Side-chain swaps in a nanobody against HisF

The surface this nanobody covers is mostly helical, with a few loop residues, and it mixes nonpolar side chains with polar and charged ones. It belongs to HisF, a subunit of imidazole glycerol phosphate synthase, from Blochmanniella pennsylvanica. All structures and binding outcomes here are computed predictions, not measurements.

Target sequence: MLAKRIIPCLDVGNNKVIKGIQFKDHKIVGDILELANRYAKSGADELVFYDITASPNDQVVNKRWISQIAKVINIPFCVAGGINTLKQAKQILASGADKISINSPALINPMLIQELADHLGTQCVVVSIDTWHNPQKKIYQVKCYTGDSTRAKITTWQTLDWVKKVQEYGAGEIVLNMMNQDGMKNGYDLDQLRNIRKHCQVPLIASGGAGTYQHFLEAFRDADVDGALAASVFHNQIIDIHKLKQFLNKEGIKIRLC

Starting nanobody: QVQLQESGGGLVQAGGSLRLSCAASGSTSGIDIMGWYRQAPGKEREFVAAIFSEGIKNYADSVKGRFTISRDNAKNTVYLQMNSLKPEDTAVYYCAVGLKRRRSGLYWGQGTQVTVSS

Numbering is sequential along each chain, not by an antibody scheme. Every swap is in the binder, and each design is made from and compared with the parent, the best design so far.

The first design is Ala96→Ile, at the base of CDR3, where the alanine just grazes the target's Met111. Bearing this swap, the binder is predicted to bind less strongly. The model cannot place it reliably, so its contacts are unknown, but a branched side chain may be too bulky here.

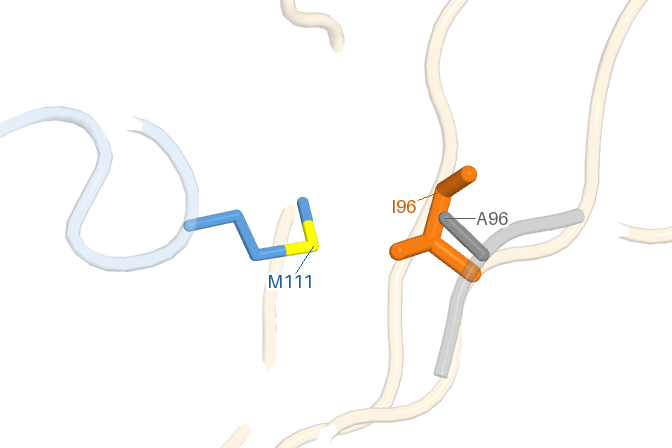
Ala96→Ile beside Met111, with the old side chain gray, the new one orange and target residues blue, as in all close-ups. Dashes in these pictures mark polar contacts in a single prediction; the text follows the consensus of the predictions, so the two can differ.

Ile33→Val changes a CDR1 residue that rests against the target's Pro110, Met111 and Tyr169. Predicted affinity is diminished versus the parent. No dependable complex emerges. Valine is one carbon shorter and probably fills this nonpolar patch less completely.

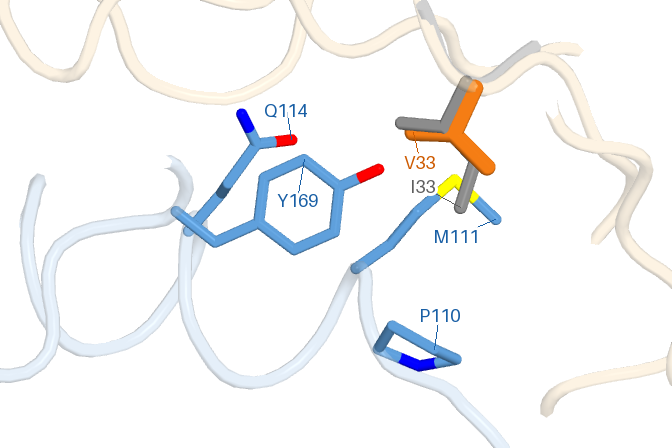
Ile33→Val with the target's Pro110, Met111, Gln114 and Tyr169.

In CDR2, Asn58→Trp replaces a residue in light contact with the target's Leu107, Ile108 and Pro110. The swap likely disfavors complex formation, and by a wide margin. The binder's placement becomes uncertain. Although these neighbors are nonpolar, the indole may be too large for the space available in this parent.

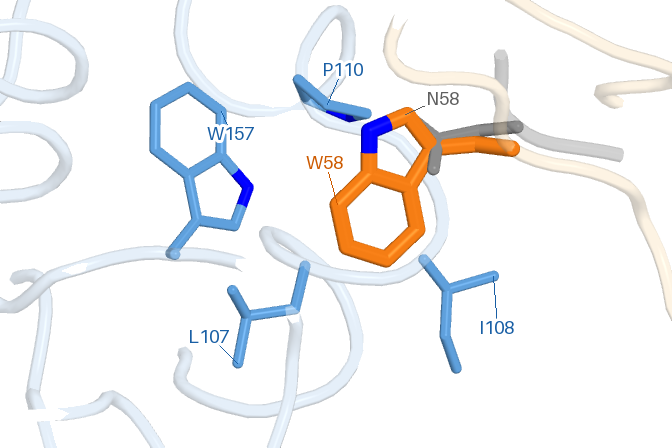
Asn58→Trp with the target's Leu107, Ile108, Pro110 and Trp157.

The next design combines Asp32→Asn with Ala96→Ile. Asp32, in CDR1, forms a salt bridge with the target's Lys165 and a hydrogen bond to Tyr169, while sitting near the like-charged Glu168. Ala96 grazes Met111. What the pair does is sharply reduce predicted binding, leaving no trustworthy pose. Since Ile96 alone costs less, losing the salt bridge probably outweighs any relief from repulsion by Glu168.

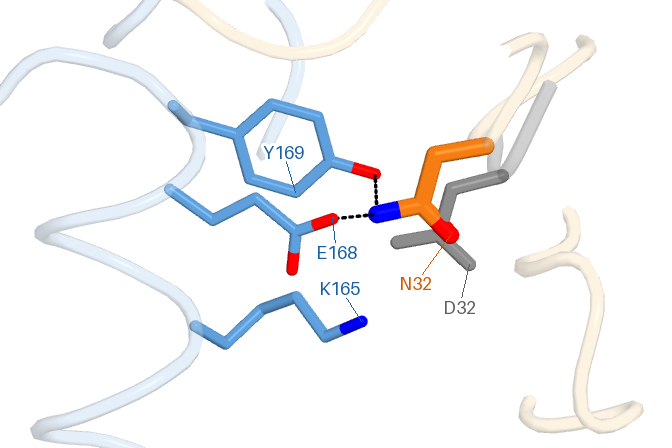
Asp32→Asn with the target's Lys165, Glu168 and Tyr169.

Lys57→Thr in CDR2 comes with Ser104→Gly in CDR3. Lys57 has no consistent contact with the target, and Ser104 only brushes its Asp118. With these swaps, the binder is predicted to bind more strongly, and both carry forward. Neither new residue touches the target steadily, so the contacts do not explain the gain, and neither swap can be credited alone.

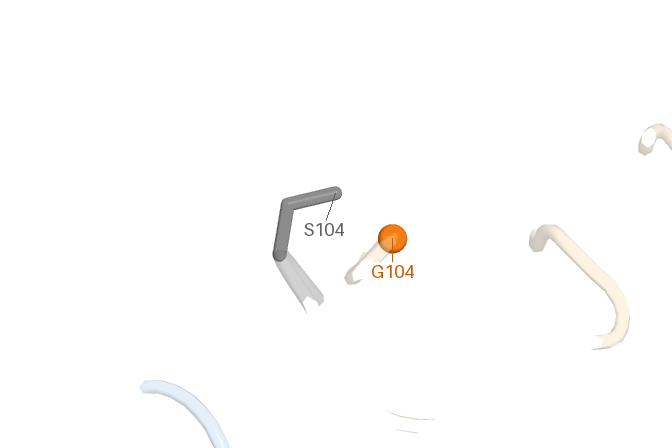
Ser104→Gly, with no target residue near enough to draw.

Phe52→Leu alters a CDR2 residue whose ring lies against the target's Pro110, Trp157, Lys165 and Tyr169. Predicted affinity is greatly improved, and this becomes the parent. Leucine keeps only the Trp157 contact. Elsewhere, the binder's Asp32 settles against Tyr169, its Asn58 meets Ile108, and its Asp61 forms a salt bridge with the target's Arg151. The ring may have been propping the surfaces apart, so that a smaller nonpolar residue lets its neighbors seat better.

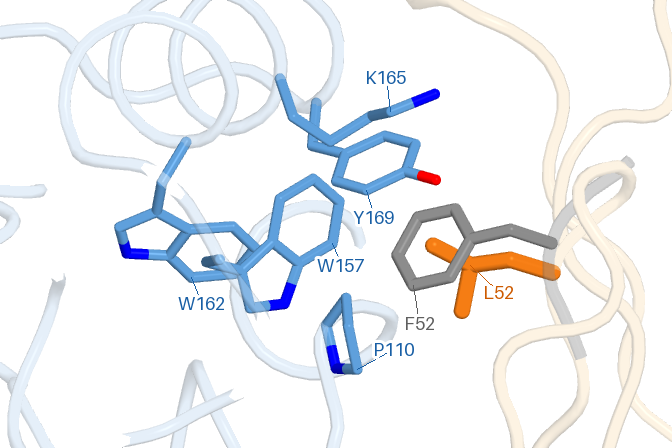
Phe52→Leu with the target's Pro110, Trp157, Trp162, Lys165 and Tyr169.

Ala50→Arg is paired with Leu99→Phe. Ala50, in CDR2, lightly touches the target's Asn109 and Met111, and the backbone of Leu99, in CDR3, hydrogen-bonds to its Gln114. Together they likely disfavor complex formation heavily. The model finds no reliable arrangement. A long, charged arginine may fit poorly beside Met111, though the phenylalanine could also be responsible.

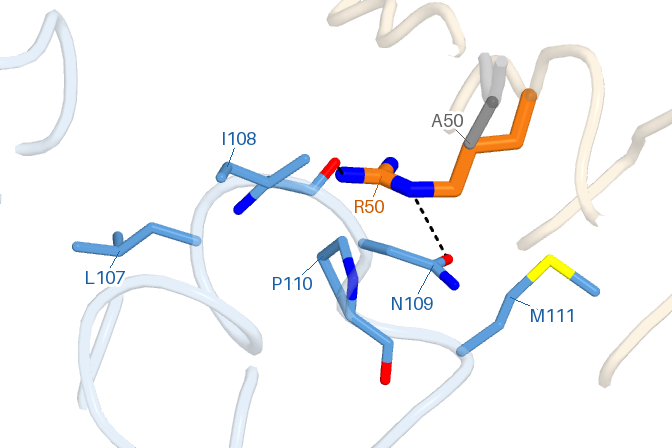
Ala50→Arg with the target's Leu107, Ile108, Asn109, Pro110 and Met111.

Arg101→Leu and Gly105→Tyr are both in CDR3. Arg101 skims the target's Gln114 and Glu168, and Gly105 skims Gln114 and Asp118. Their effect is to cut predicted binding steeply, with no settled pose to inspect. Removing a positive charge near acidic residues could hurt, as could putting a ring where the loop may need glycine's flexibility.

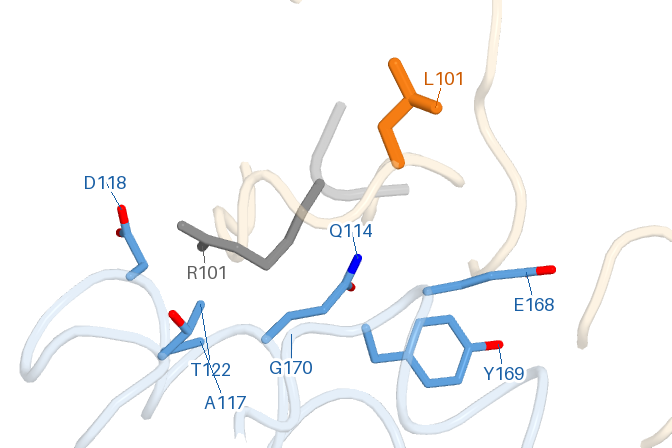
Arg101→Leu with the target's Gln114, Ala117, Asp118, Thr122, Glu168, Tyr169 and Gly170.

Ala96→Trp and Leu99→Thr change the alanine beside the target's Met111 and the leucine whose backbone bonds to Gln114. Bearing both, the binder is expected to bind far less strongly. Its position on the target is unresolved. Crowding at position 96 would agree with the isoleucine result, but the threonine's share is unknown.

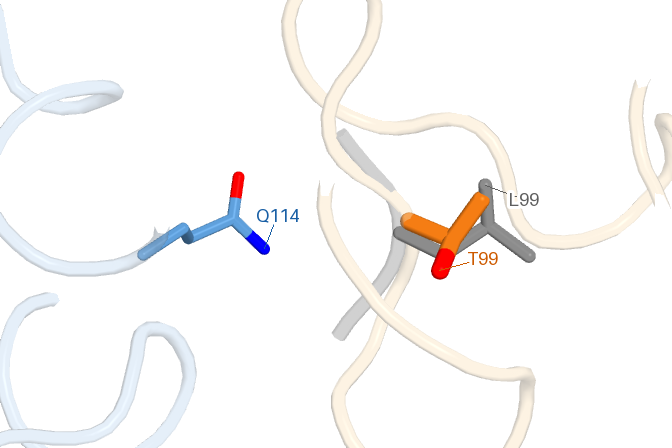
Leu99→Thr, laid onto the earlier design's pose, with the target's Gln114.

Asn58→Phe replaces a residue that now hydrogen-bonds to the backbone of the target's Leu107 and lies against Ile108. Predicted affinity improves over the parent, and the swap is kept. The ring covers Ile108 and Pro110, and the binder's Tyr37 gains a hydrogen bond to Glu115. The contacts of its Asp32 with Tyr169 and Phe47 with Ile108 lapse, as does its Asp61 salt bridge. Burying nonpolar surface probably repays these losses. Phenylalanine may fit where tryptophan is too large, although tryptophan was tried on a parent that still had Phe52.

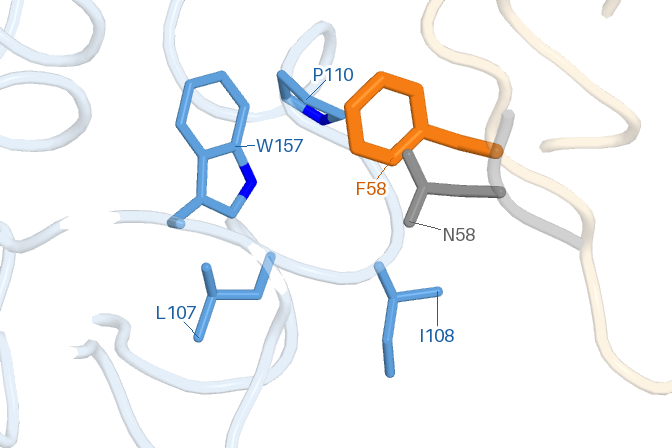
Asn58→Phe with the target's Leu107, Ile108, Pro110 and Trp157.

Gly35→Ala in CDR1 accompanies Gly98→Arg in CDR3. The glycines make only glancing contact, with the target's Met111 and Gln114 respectively. The pair likely disfavors complex formation strongly. Ala35 presses on Met111, while Arg98 lies along Met111, Gln114 and Tyr169 and hydrogen-bonds to Gln114 and the Glu168 backbone. Other binder residues add nonpolar contacts, but Tyr37 loses both Met111 and its bond to Glu115. The added bulk may displace this framework residue or strain the loops, costing more than the new contacts return.

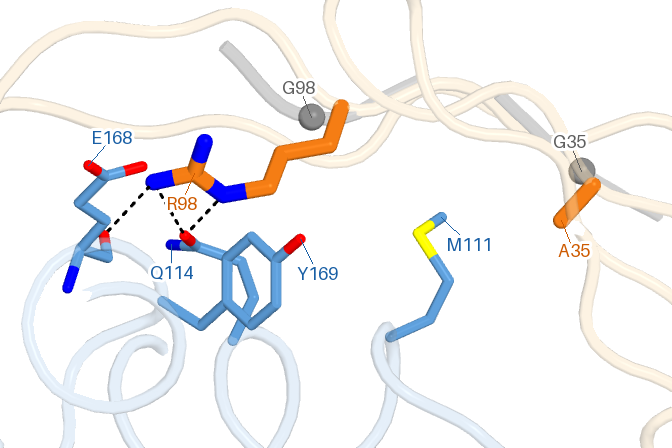
Gly98→Arg and Gly35→Ala with the target's Met111, Gln114, Glu168 and Tyr169.

Ile56→Glu changes a CDR2 residue that now only grazes the target's Trp157. What it does is leave predicted binding about as it was, so the parent stays. Glu56 hydrogen-bonds to the target's Thr156, and the binder's Asp32 and Ile33 close on Tyr169, but its Glu54 loses a salt bridge with Lys165. These changes may roughly cancel.

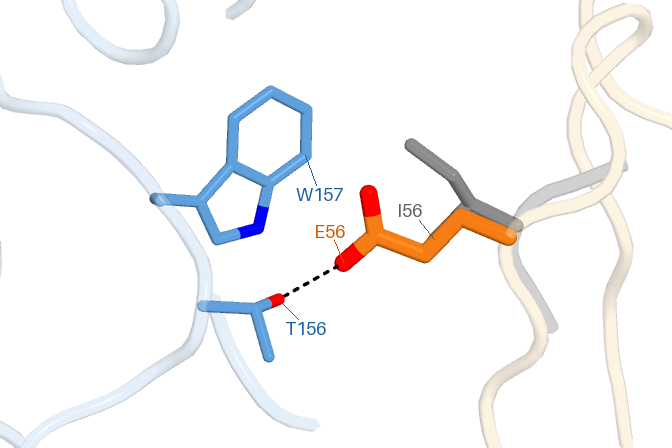
Ile56→Glu with the target's Thr156 and Trp157.

Leu106→Lys replaces a CDR3 residue nestled against the target's Met111, Gln114 and Glu115. With lysine here, the binder is predicted to bind much less strongly, and it cannot be placed with certainty. Although Glu115 offers an opposite charge, the site probably needs leucine's compact, nonpolar cover over Met111.

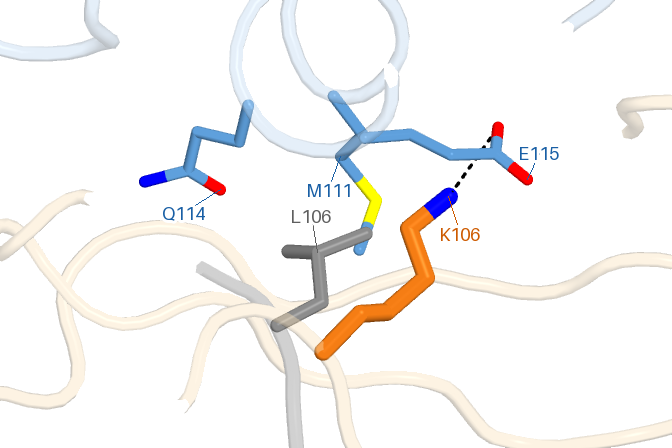
Leu106→Lys with the target's Met111, Gln114 and Glu115.

Leu99→Pro is combined with Leu106→Tyr. Leu99 lightly touches the target's Gln114 in this parent, and Leu106 lies on Met111, Gln114 and Glu115. Predicted affinity falls far below the parent's. Pro99 makes a backbone hydrogen bond to Gln114, Tyr106 keeps the leucine's partners, and the binder's Phe58 reaches Trp157, while its Tyr37 loses the bond to Glu115. These contacts hardly explain so large a drop. Proline may constrain the loop, or tyrosine may be too bulky.

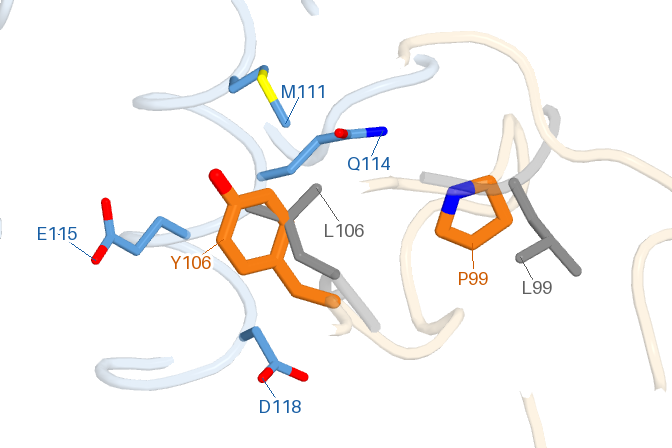
Leu106→Tyr and Leu99→Pro with the target's Met111, Gln114, Glu115 and Asp118.

Arg102→His comes with Gly104→Ser, which restores the starting serine. In CDR3, Arg102 just reaches the target's Glu168, and Gly104 brushes Gln114, Tyr169 and Gly170. The pair likely favors complex formation, and both are kept. His102 rests against Thr122, Tyr169 and Gly170 and makes a backbone-to-backbone hydrogen bond with Glu168, while Ser104 grazes Asp118. The binder's Asp32 and Ile33 close on Tyr169, though its Tyr37 loses the Glu115 bond and its Glu54 the Lys165 salt bridge. A compact ring may seat well here, but neither swap is tested alone on this parent.

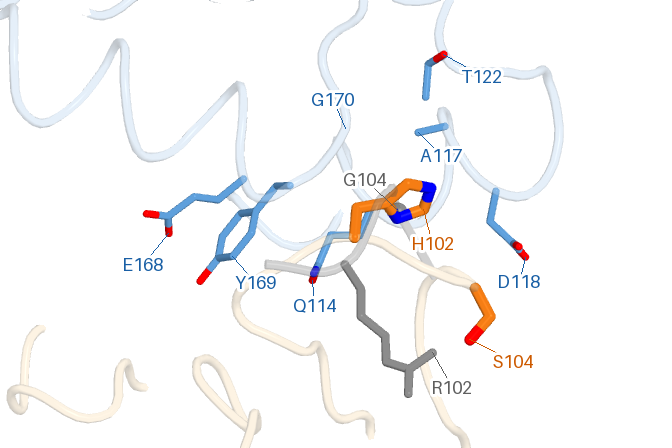
Arg102→His and Gly104→Ser with the target's Gln114, Ala117, Asp118, Thr122, Glu168, Tyr169 and Gly170.

That design is the best overall, with a confidently modelled interface and far stronger predicted binding than the start. It carries Phe52→Leu, Lys57→Thr, Asn58→Phe and Arg102→His.

Final nanobody: QVQLQESGGGLVQAGGSLRLSCAASGSTSGIDIMGWYRQAPGKEREFVAAILSEGITFYADSVKGRFTISRDNAKNTVYLQMNSLKPEDTAVYYCAVGLKRHRSGLYWGQGTQVTVSS

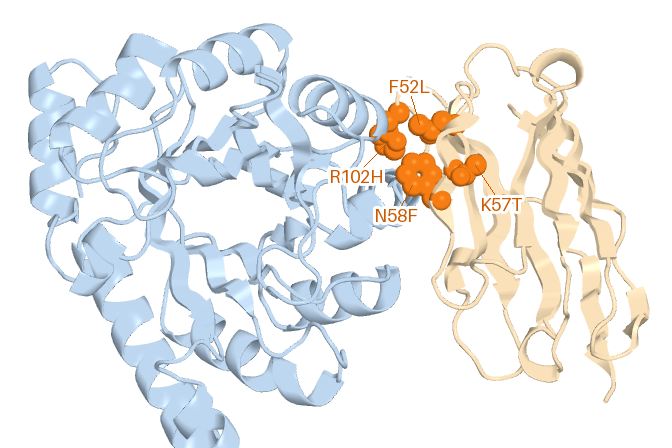
The whole final complex, with the target pale blue, the binder pale orange and side chains that differ from the start as orange spheres.

The predictions favor closely fitted nonpolar cover over the target's Ile108, Pro110, Met111 and Tyr169, supplied by the binder's Ile33, Phe58 and Leu106 with framework Tyr37 and Phe47. Against the target's Trp157, they prefer leucine to phenylalanine at binder position 52. Around this core, they support an acid at position 32 facing Lys165, and the best design has His102 beside Thr122 and Gly170. It also has framework salt bridges from Glu44 to the target's Lys87 and from Arg45 to its Glu115, though no swap tests these. Position 56 tolerates glutamate, and position 104 shows no clear preference between serine and glycine.

The predictions argue against shortening Ile33, putting lysine at 106, or placing tryptophan at 58 or extra bulk at 96. Every design that enlarges Gly35, Ala50, Gly98 or Gly105, or replaces Leu99 or Arg101, also fares much worse, but those swaps come in pairs and the blame is uncertain. On this surface, side-chain fit appears to matter more than added contacts.